The target is the regulatory protein RecX from Serratia proteamaculans: MNDLLSRAMRLLSQRDHSEAELRRKLAAQPFMAKARFGTKTPSSSAPLPEEPVDPAVIEQVIAYCYQHNWLDDQRFARSYIGSRSRKGYGAQRIRSELMQKGVDKELTQAALADCEIDWCEQAKQVAQRKFGDQLPTDWKEKAKVQRYLLYRGFFQEEIQSIYRDFAQ

The starting design is a 65-residue minibinder with two helices: MSERERREAEDIELEAILWRIMDELKVMHEALDANGALDDEASRALSDMRLFVSRELRRLEERSQ

Here is the predicted structure of the unmutated complex.
């Protein structure tokens, strides 16, 4: 209990985590600690098997973290969206990354809906940073912009919108 | 694990795979460009592959609605 809680506090002091990330890290305990427990001395004084995988202890640690507001998947998602959008990633990719990190579907959708990012404007700014303020009108160069923004995870509608505002 | 939960986990994994493919397509494009091997045919093929992957990502998102 105390060892697992101390590890959780150390992890969370370094950065925010989703609940699923923290669970995974607590279940996996450092190899050095597992090796020491796995190579017990022949003495009968060996402690209780302080196995890193006792689900009941993990649940107690998770509950404690929630009580102290050290875990909050909504806060994690909001911060992640902000950070990734500033790095030029689109909502399609960010949604998938949040799901991969174990943030549940409904919370992921809500966080993206609440984030107040104009993804059409974000797509335009990301394109301008890569290709210059004067976005190309030539079809070959437009294809390069589209390819880049698809890689960044913007939706086709958002990509098309960067030309509609200017050309209209 | 319920059938719904298993299907959702499979879709999450497939989306992760598709984004890894998008990353590799970007690396391939850059490598071909750096070698001077990025002709019009190669460029068009890469664009088509990225569009296909993007469409599959969209289909997975729609299925999860």
């Amino acid at each position: 209990m105390n060892d697992l809680l101390s590890r959780a506090m150390r992890l969370l002091s370094q950065r925010d985590h989703s609940e699923a990330e923290l669970r995974r890290k607590l279940a996996a305990q450092p190899f050095m600690a597992k090796a020491r427990f796995g190579t017990k001395t022949p003495s009968s004084s060996a402690p209780l098997p302080e196995e890193p995988v006792d689900p009941a202890v993990i649940e107690q640690v998770i509950a404690y973290c929630y009580q102290h507001n050290w875990l909050d998947d909504q806060r994690f998602a909001r911060s992640y969206i902000g950070s990734r959008s500033r790095k030029g990633y689109g909502a399609q990719r960010i949604r998938s990354e949040l799901m991969q990190k174990g943030v549940d579907k409904e919370l992921t959708q809500a966080a993206l809906a609440d984030c107040e990012i104009d993804w059409c404007e974000q797509a335009k700014q990301v394109a301008q940073r890569k290709f210059g303020d004067q976005l190309p009108t030539d079809w070959k160069e437009k294809a390069k912009v589209q390819r880049y923004l698809l890689y960044r995870g913007f939706f086709q509608e958002e990509i098309q919108s960067i030309y509609r505002d200017f050309a209209q | 694990m319920s059938e719904r939960e298993r299907r959702e986990a499979e879709d999450i994994e497939l989306e992760a795979i598709l984004w890894r493919i998008m990353d590799e397509l970007k690396v391939m494009h850059e490598a071909l460009d750096a070698n001077g091997a990025l002709d019009d045919e190669a460029s068009r093929a890469l664009s088509d592959m990225r569009l296909f992957v993007s469409r599959e990502l969209r289909r997975l998102e729609e299925r999860s609605q």

Helix 1 lies against target residues Q92 to Q100 and reaches Y151, with its E15 and D23 forming salt bridges to target R95 and R93. Helix 2 meets target R147, L150, F155 and E157. Replacements are always in the binder, and residues numbered above 65 are always the target's. All structures and binding outcomes here are computed, not measured. Each mutant is built on and compared with the current lead, initially the starting design.

Could you tell me whether M22→Y with S47→E improves affinity, given that M22 rests on Y151 and S47 hydrogen-bonds to R147?

No, predicted affinity drops sharply, and no reliable pose emerges. Tyrosine may crowd Y151, but either replacement could be responsible.

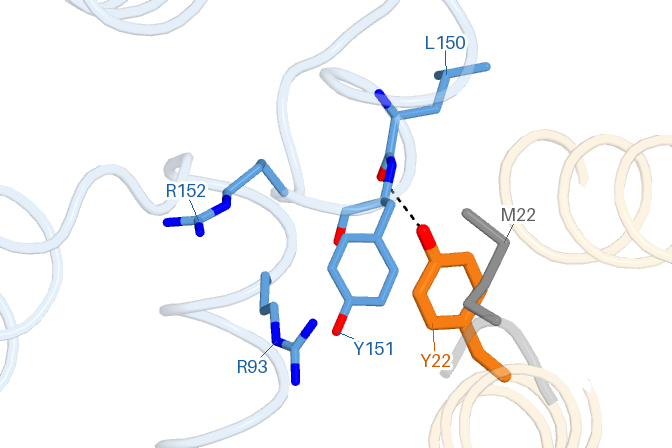
M22→Y is shown with the old side chain gray, the new one orange, and target R93, L150, Y151 and R152 blue. Each close-up shows one of several predicted models, with close polar atoms joined by dashes; some don't hold up in repeat predictions, and the text doesn't count them.

What do W19→I and R58→Q do to affinity, when W19 lies against Q92, R93 and G153 and hydrogen-bonds to S96, and R58 pairs with E157?

They lower it in the prediction, leaving the binder's placement uncertain. Losing the broad ring, the salt bridge or both could explain this.

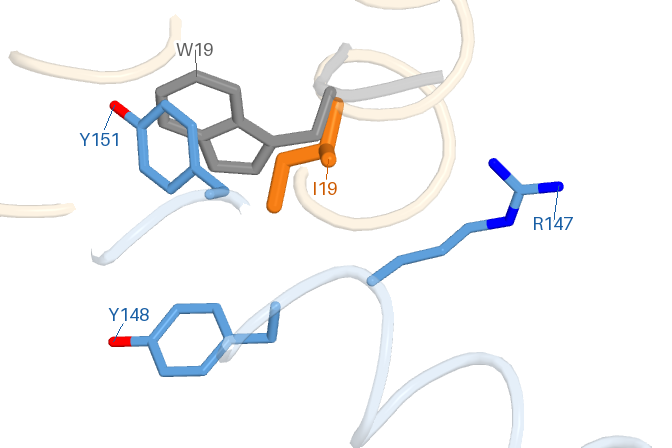
W19→I is overlaid near target R147, Y148 and Y151.

Would I12→Q with S47→Q improve, impair or maintain binding, where I12 touches M99 and Q100 and S47 bonds to R147?

The pair is expected to maintain it and is not kept. Q12 still touches M99 and makes a backbone hydrogen bond with Q100, while Q47 bonds to Q146. The exchanged contacts seem to balance out.

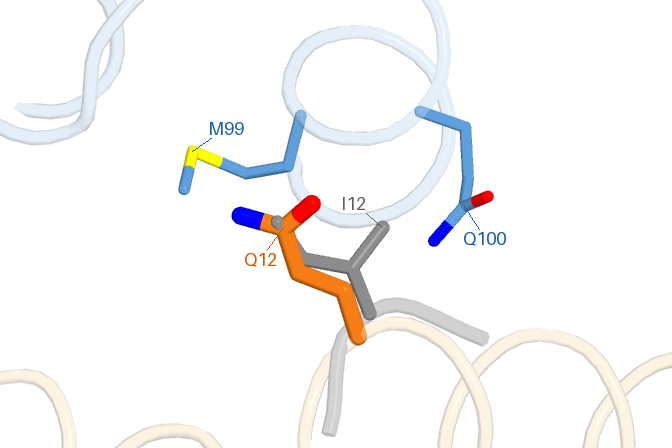
I12→Q appears beside target M99 and Q100.

Does affinity improve with W19→T alone, which replaces the ring contacting Q92, R93, S96 and G153?

No, modelled affinity falls steeply, with no dependable pose. Threonine is probably too small to cover the same surface.

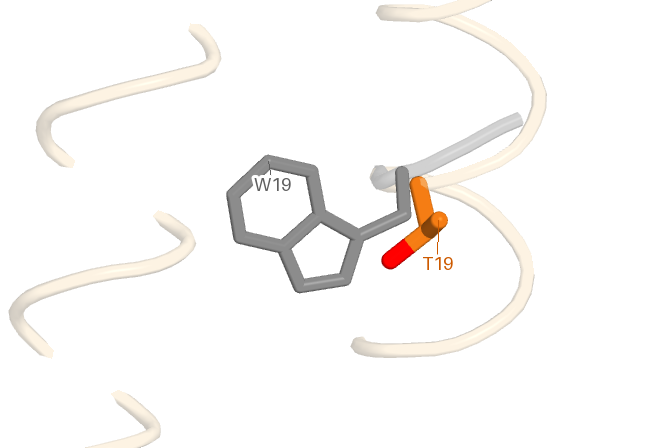
W19→T is shown with the old binder laid onto the new pose.

How do R7→Q and D40→E, at positions with no steady target contact, affect affinity?

They raise predicted affinity, and this mutant becomes the current lead. Q7 still has no steady partner and E40 only grazes K140, so the contacts do not really explain the gain.

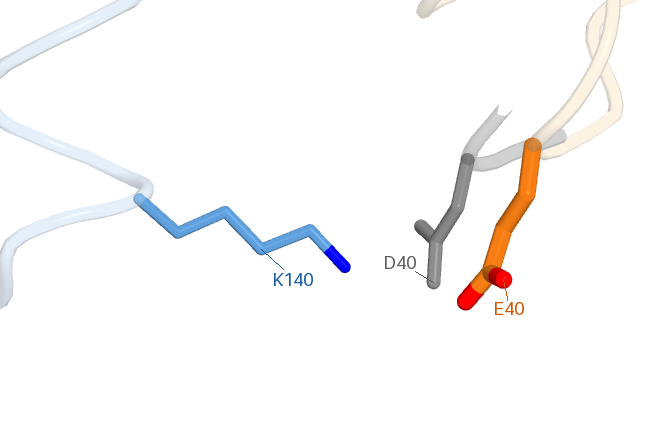
D40→E appears beside target K140.

What is the estimate for W19→L with K26→Y, where W19 covers Q92, R93 and G153 and K26 leans on Y151?

Binding is predicted to weaken. The binder sits differently, with L19 against R95 and M99. Y26 touches R93, Y151 and G153 and hydrogen-bonds to the R93 backbone, perhaps an incomplete substitute for the tryptophan.

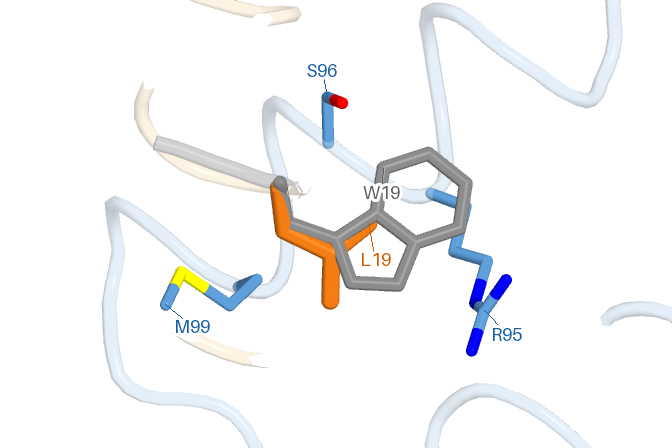
W19→L is overlaid near target R95, S96 and M99.

Is affinity improved by W19→I, K26→F and S47→A, which alter the ring beside R93, the contact with Y151 and a hydrogen bond to R147?

No, computed affinity drops greatly, and the binder cannot be placed with confidence. Contacts on both helices change together, so the blame cannot be assigned.

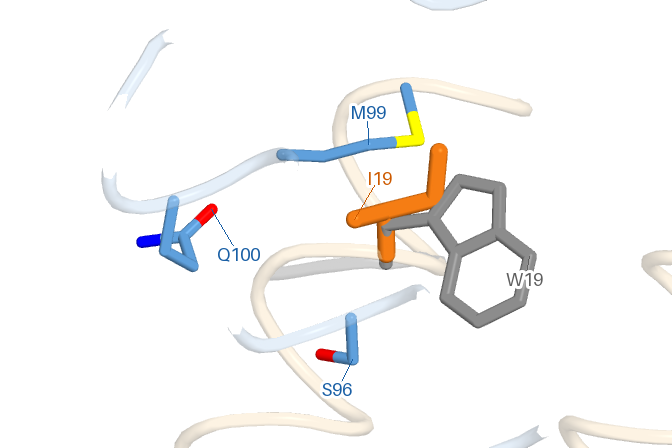
W19→I is overlaid near target S96, M99 and Q100.

What happens with I12→Y and E61→L, when I12 rests on M99 and Q100, and E61 hydrogen-bonds to Q92 and touches R95 and F155?

Predicted affinity is much lower, and no clear pose forms. Tyrosine may be too bulky at 12, or leucine may suit the polar neighbors of 61 poorly.

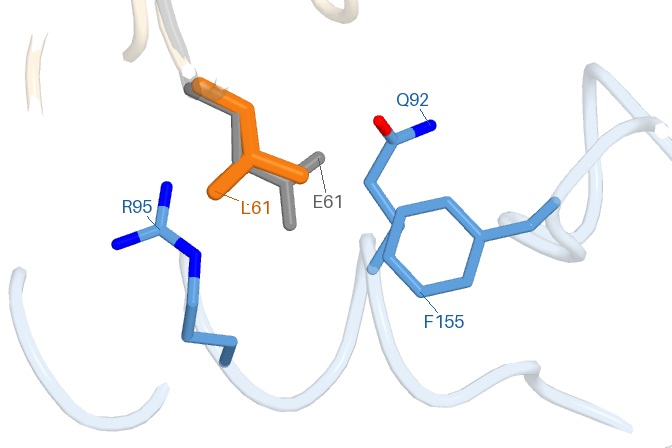
E61→L appears with target Q92, R95 and F155.

Would W19→Y with S64→D help or hurt, given W19's seat on Q92, R93 and G153 and S64's backbone hydrogen bond with K105?

The pair is expected to impair binding severely, and the pose is unresolved. An aromatic ring at 19 may not be enough, though the aspartate could also be at fault.

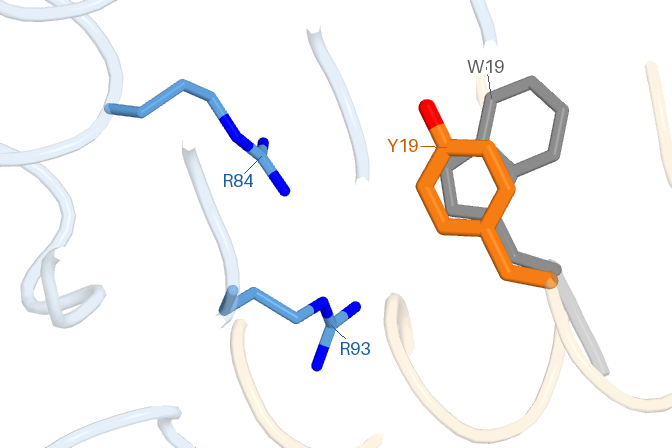
W19→Y is overlaid near target R84 and R93.

Could you say whether R58→Y improves affinity, when R58 only brushes Q92 and Q156 in the current lead?

No, predicted affinity plunges, without a trustworthy pose. Such light contacts do not explain the loss, although the starting design's salt bridge to E157 suggests that the positive charge matters.

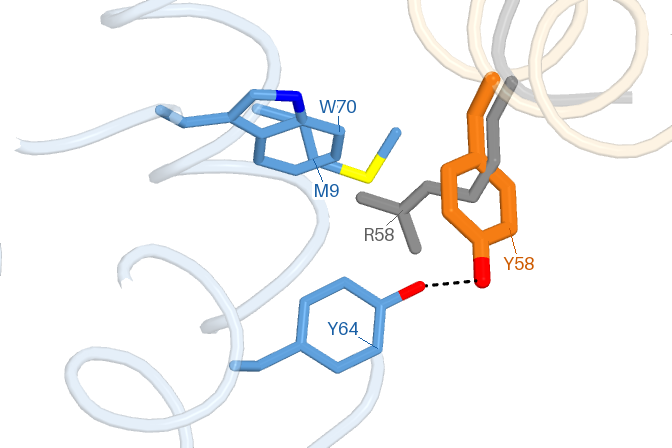
R58→Y is overlaid near the target's M9, Y64 and W70.

What do E15→Y and L51→E do, when E15 pairs with R95 and hydrogen-bonds to S96, and L51 just reaches L150?

They lower modelled affinity greatly. The binder adopts another pose, with Y15 against W139 and A143 and E51 lacking a steady partner. Losing the salt bridge may help dislodge helix 1.

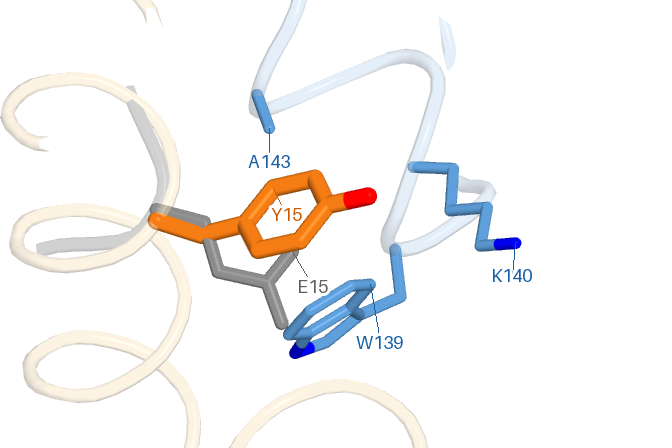
E15→Y is overlaid near target W139, K140 and A143.

How would binding fare with E15→L and R58→H, replacing the partner of R95 and S96 and the arginine skimming Q92 and Q156?

It is predicted to be far weaker, with no settled pose. Leucine cannot make glutamate's polar bonds, which is a plausible cause, but position 58 is also sensitive by itself.

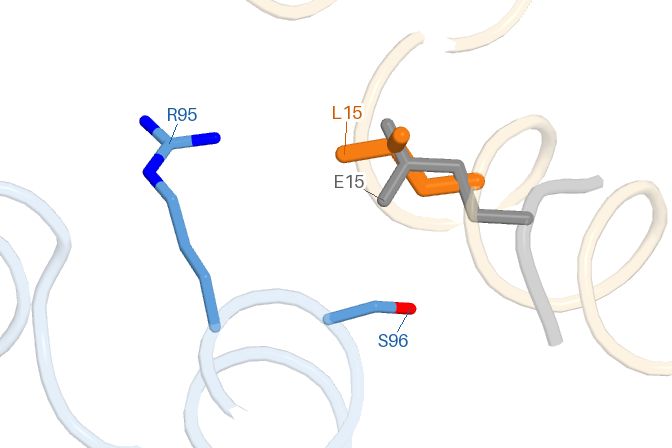
E15→L appears beside target R95 and S96.

Do W19→I and K26→F improve affinity if the contacts around R93 and Y151 change but S47 stays?

No, computed affinity falls sharply, and the placement is again unreliable. These replacements are therefore damaging in this lead even without S47→A.

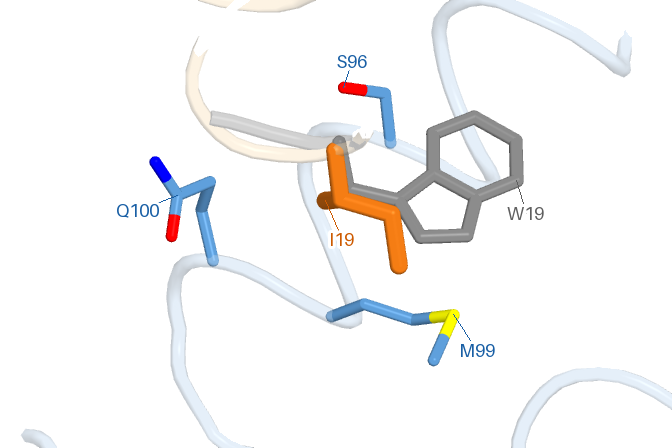
W19→I is overlaid beside target S96, M99 and Q100.

What is the effect of K26→M, H29→E and S47→T, where K26 leans on Y151, H29 has no steady partner and S47 bonds to R147?

Predicted affinity rises greatly, and all three pass into the current lead. M26 nestles against Y148 and Y151, E29 forms a salt bridge with R147, and T47 preserves the hydrogen bond. Binder D33 also pairs with K144. Removing a positive charge and adding a negative one probably suits this basic, aromatic patch, though no single replacement can take the credit.

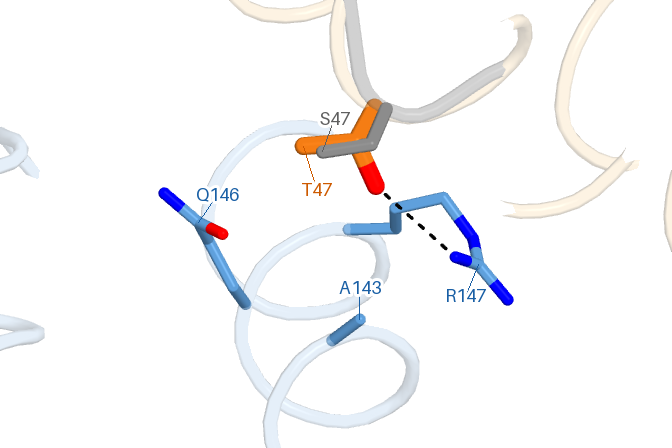
S47→T is overlaid near target A143, Q146 and R147.

Would W19→I, M26→F and Q65→E improve, impair or maintain binding, when W19 contacts Q92, R93, S96 and G153, M26 meets Y148 and Y151, and Q65 grazes K105 and Q109?

They are expected to impair it. F26 keeps both tyrosine contacts and E65 pairs with K105, but I19 reaches only R93 and S96, with no hydrogen bond. That reduced coverage, along with the loss of binder D33's bridge to K144, may outweigh the new pairing.

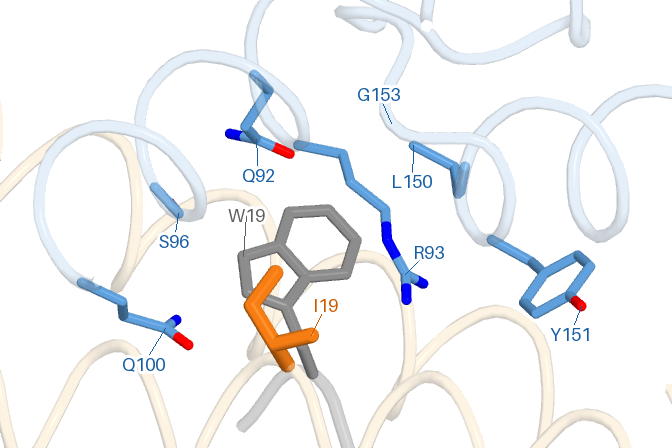
W19→I appears among target Q92, R93, S96 and G153.

Does A16→T with S54→H improve affinity, where A16 touches Q100 and S54 hydrogen-bonds to Q92?

No, predicted affinity is steady, and the current lead stays. T16 hydrogen-bonds to Q100, while H54 bonds to Q92 and lies against L150, F155 and Q156. The added contacts may only repay the cost of taking polar groups out of water.

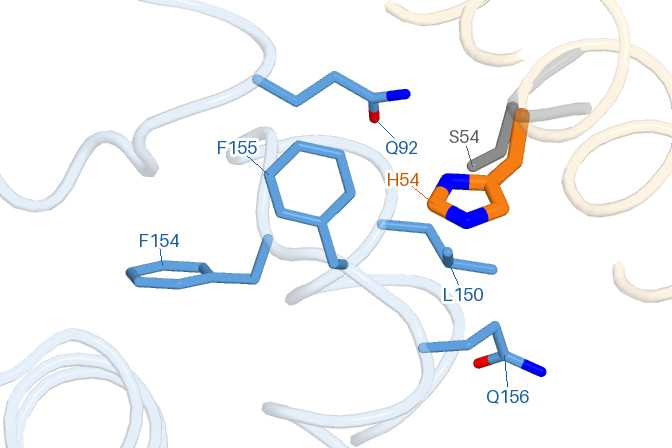
S54→H appears among target Q92, L150, F155 and Q156.

What does R50→M do to affinity, when R50 lies against L150 and the likewise positive R147?

It raises modelled affinity and joins the current lead. M50 keeps both contacts and adds Y151. Methionine probably supplies the packing of arginine's long chain without the repulsion.

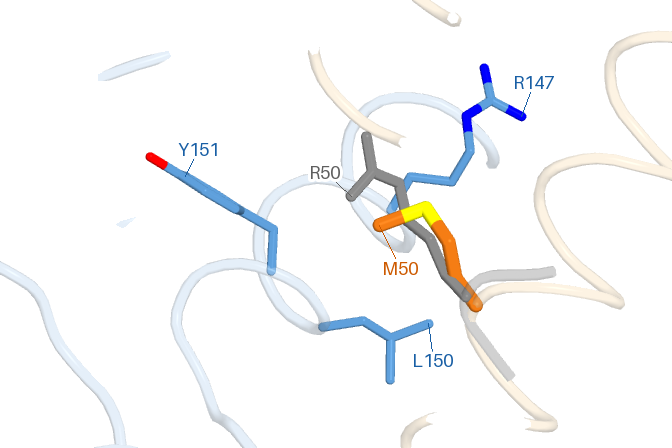
R50→M appears with target R147, L150 and Y151.

What is the estimate for W19→S, replacing the ring that spans Q92, R93 and G153 and bonds to S96?

Binding is predicted to weaken, so the replacement is dropped. S19 scarcely reaches S96, and binder I12 loses its packing against M99 and Q100. Serine seems too small to fill the space.

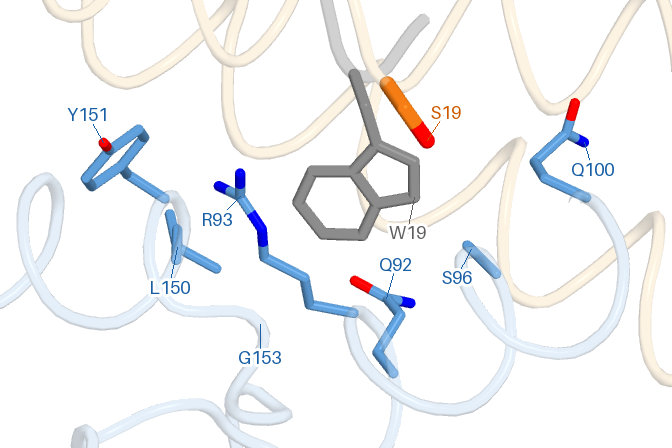
W19→S appears among target Q92, R93, S96 and G153.

The best design overall, predicted to bind far better than the start and with a confidently modelled interface, carries R7→Q, K26→M, H29→E, D40→E, S47→T and R50→M: MSERERQEAEDIELEAILWRIMDELMVMEEALDANGALDEEASRALTDMMLFVSRELRRLEERSQ

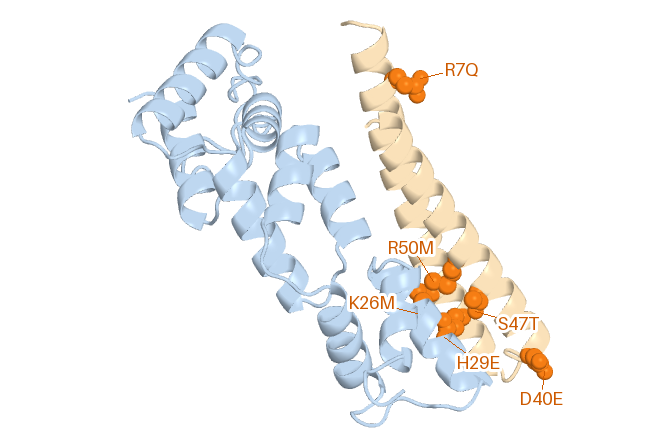
The whole complex shows the target pale blue, the binder pale orange, and side chains that differ from the start as orange spheres.

What, then, does RecX want from a binder?

On helix 1, the predictions favor tryptophan at 19, spread across Q92, R93 and G153 and hydrogen-bonded to S96. Acidic residues at 15 and 23 flank it to meet R95 and R93. Around target R147 to Y151, they favor flexible nonpolar side chains, with methionine at 22, 26 and 50. Acids at 29 and 33 pair with R147 and K144, and a small hydroxyl side chain at 47 bonds to R147. Further along helix 2, the best design keeps arginine at 58 for E157 and glutamate at 61 for R95.

The evidence is cleanest at 19, 50 and 58, where replacements are tested alone. The predictions argue against shrinking W19, putting tyrosine at 58 or leaving a positive charge beside R147, and more tentatively against giving up the acids at 15 and 61.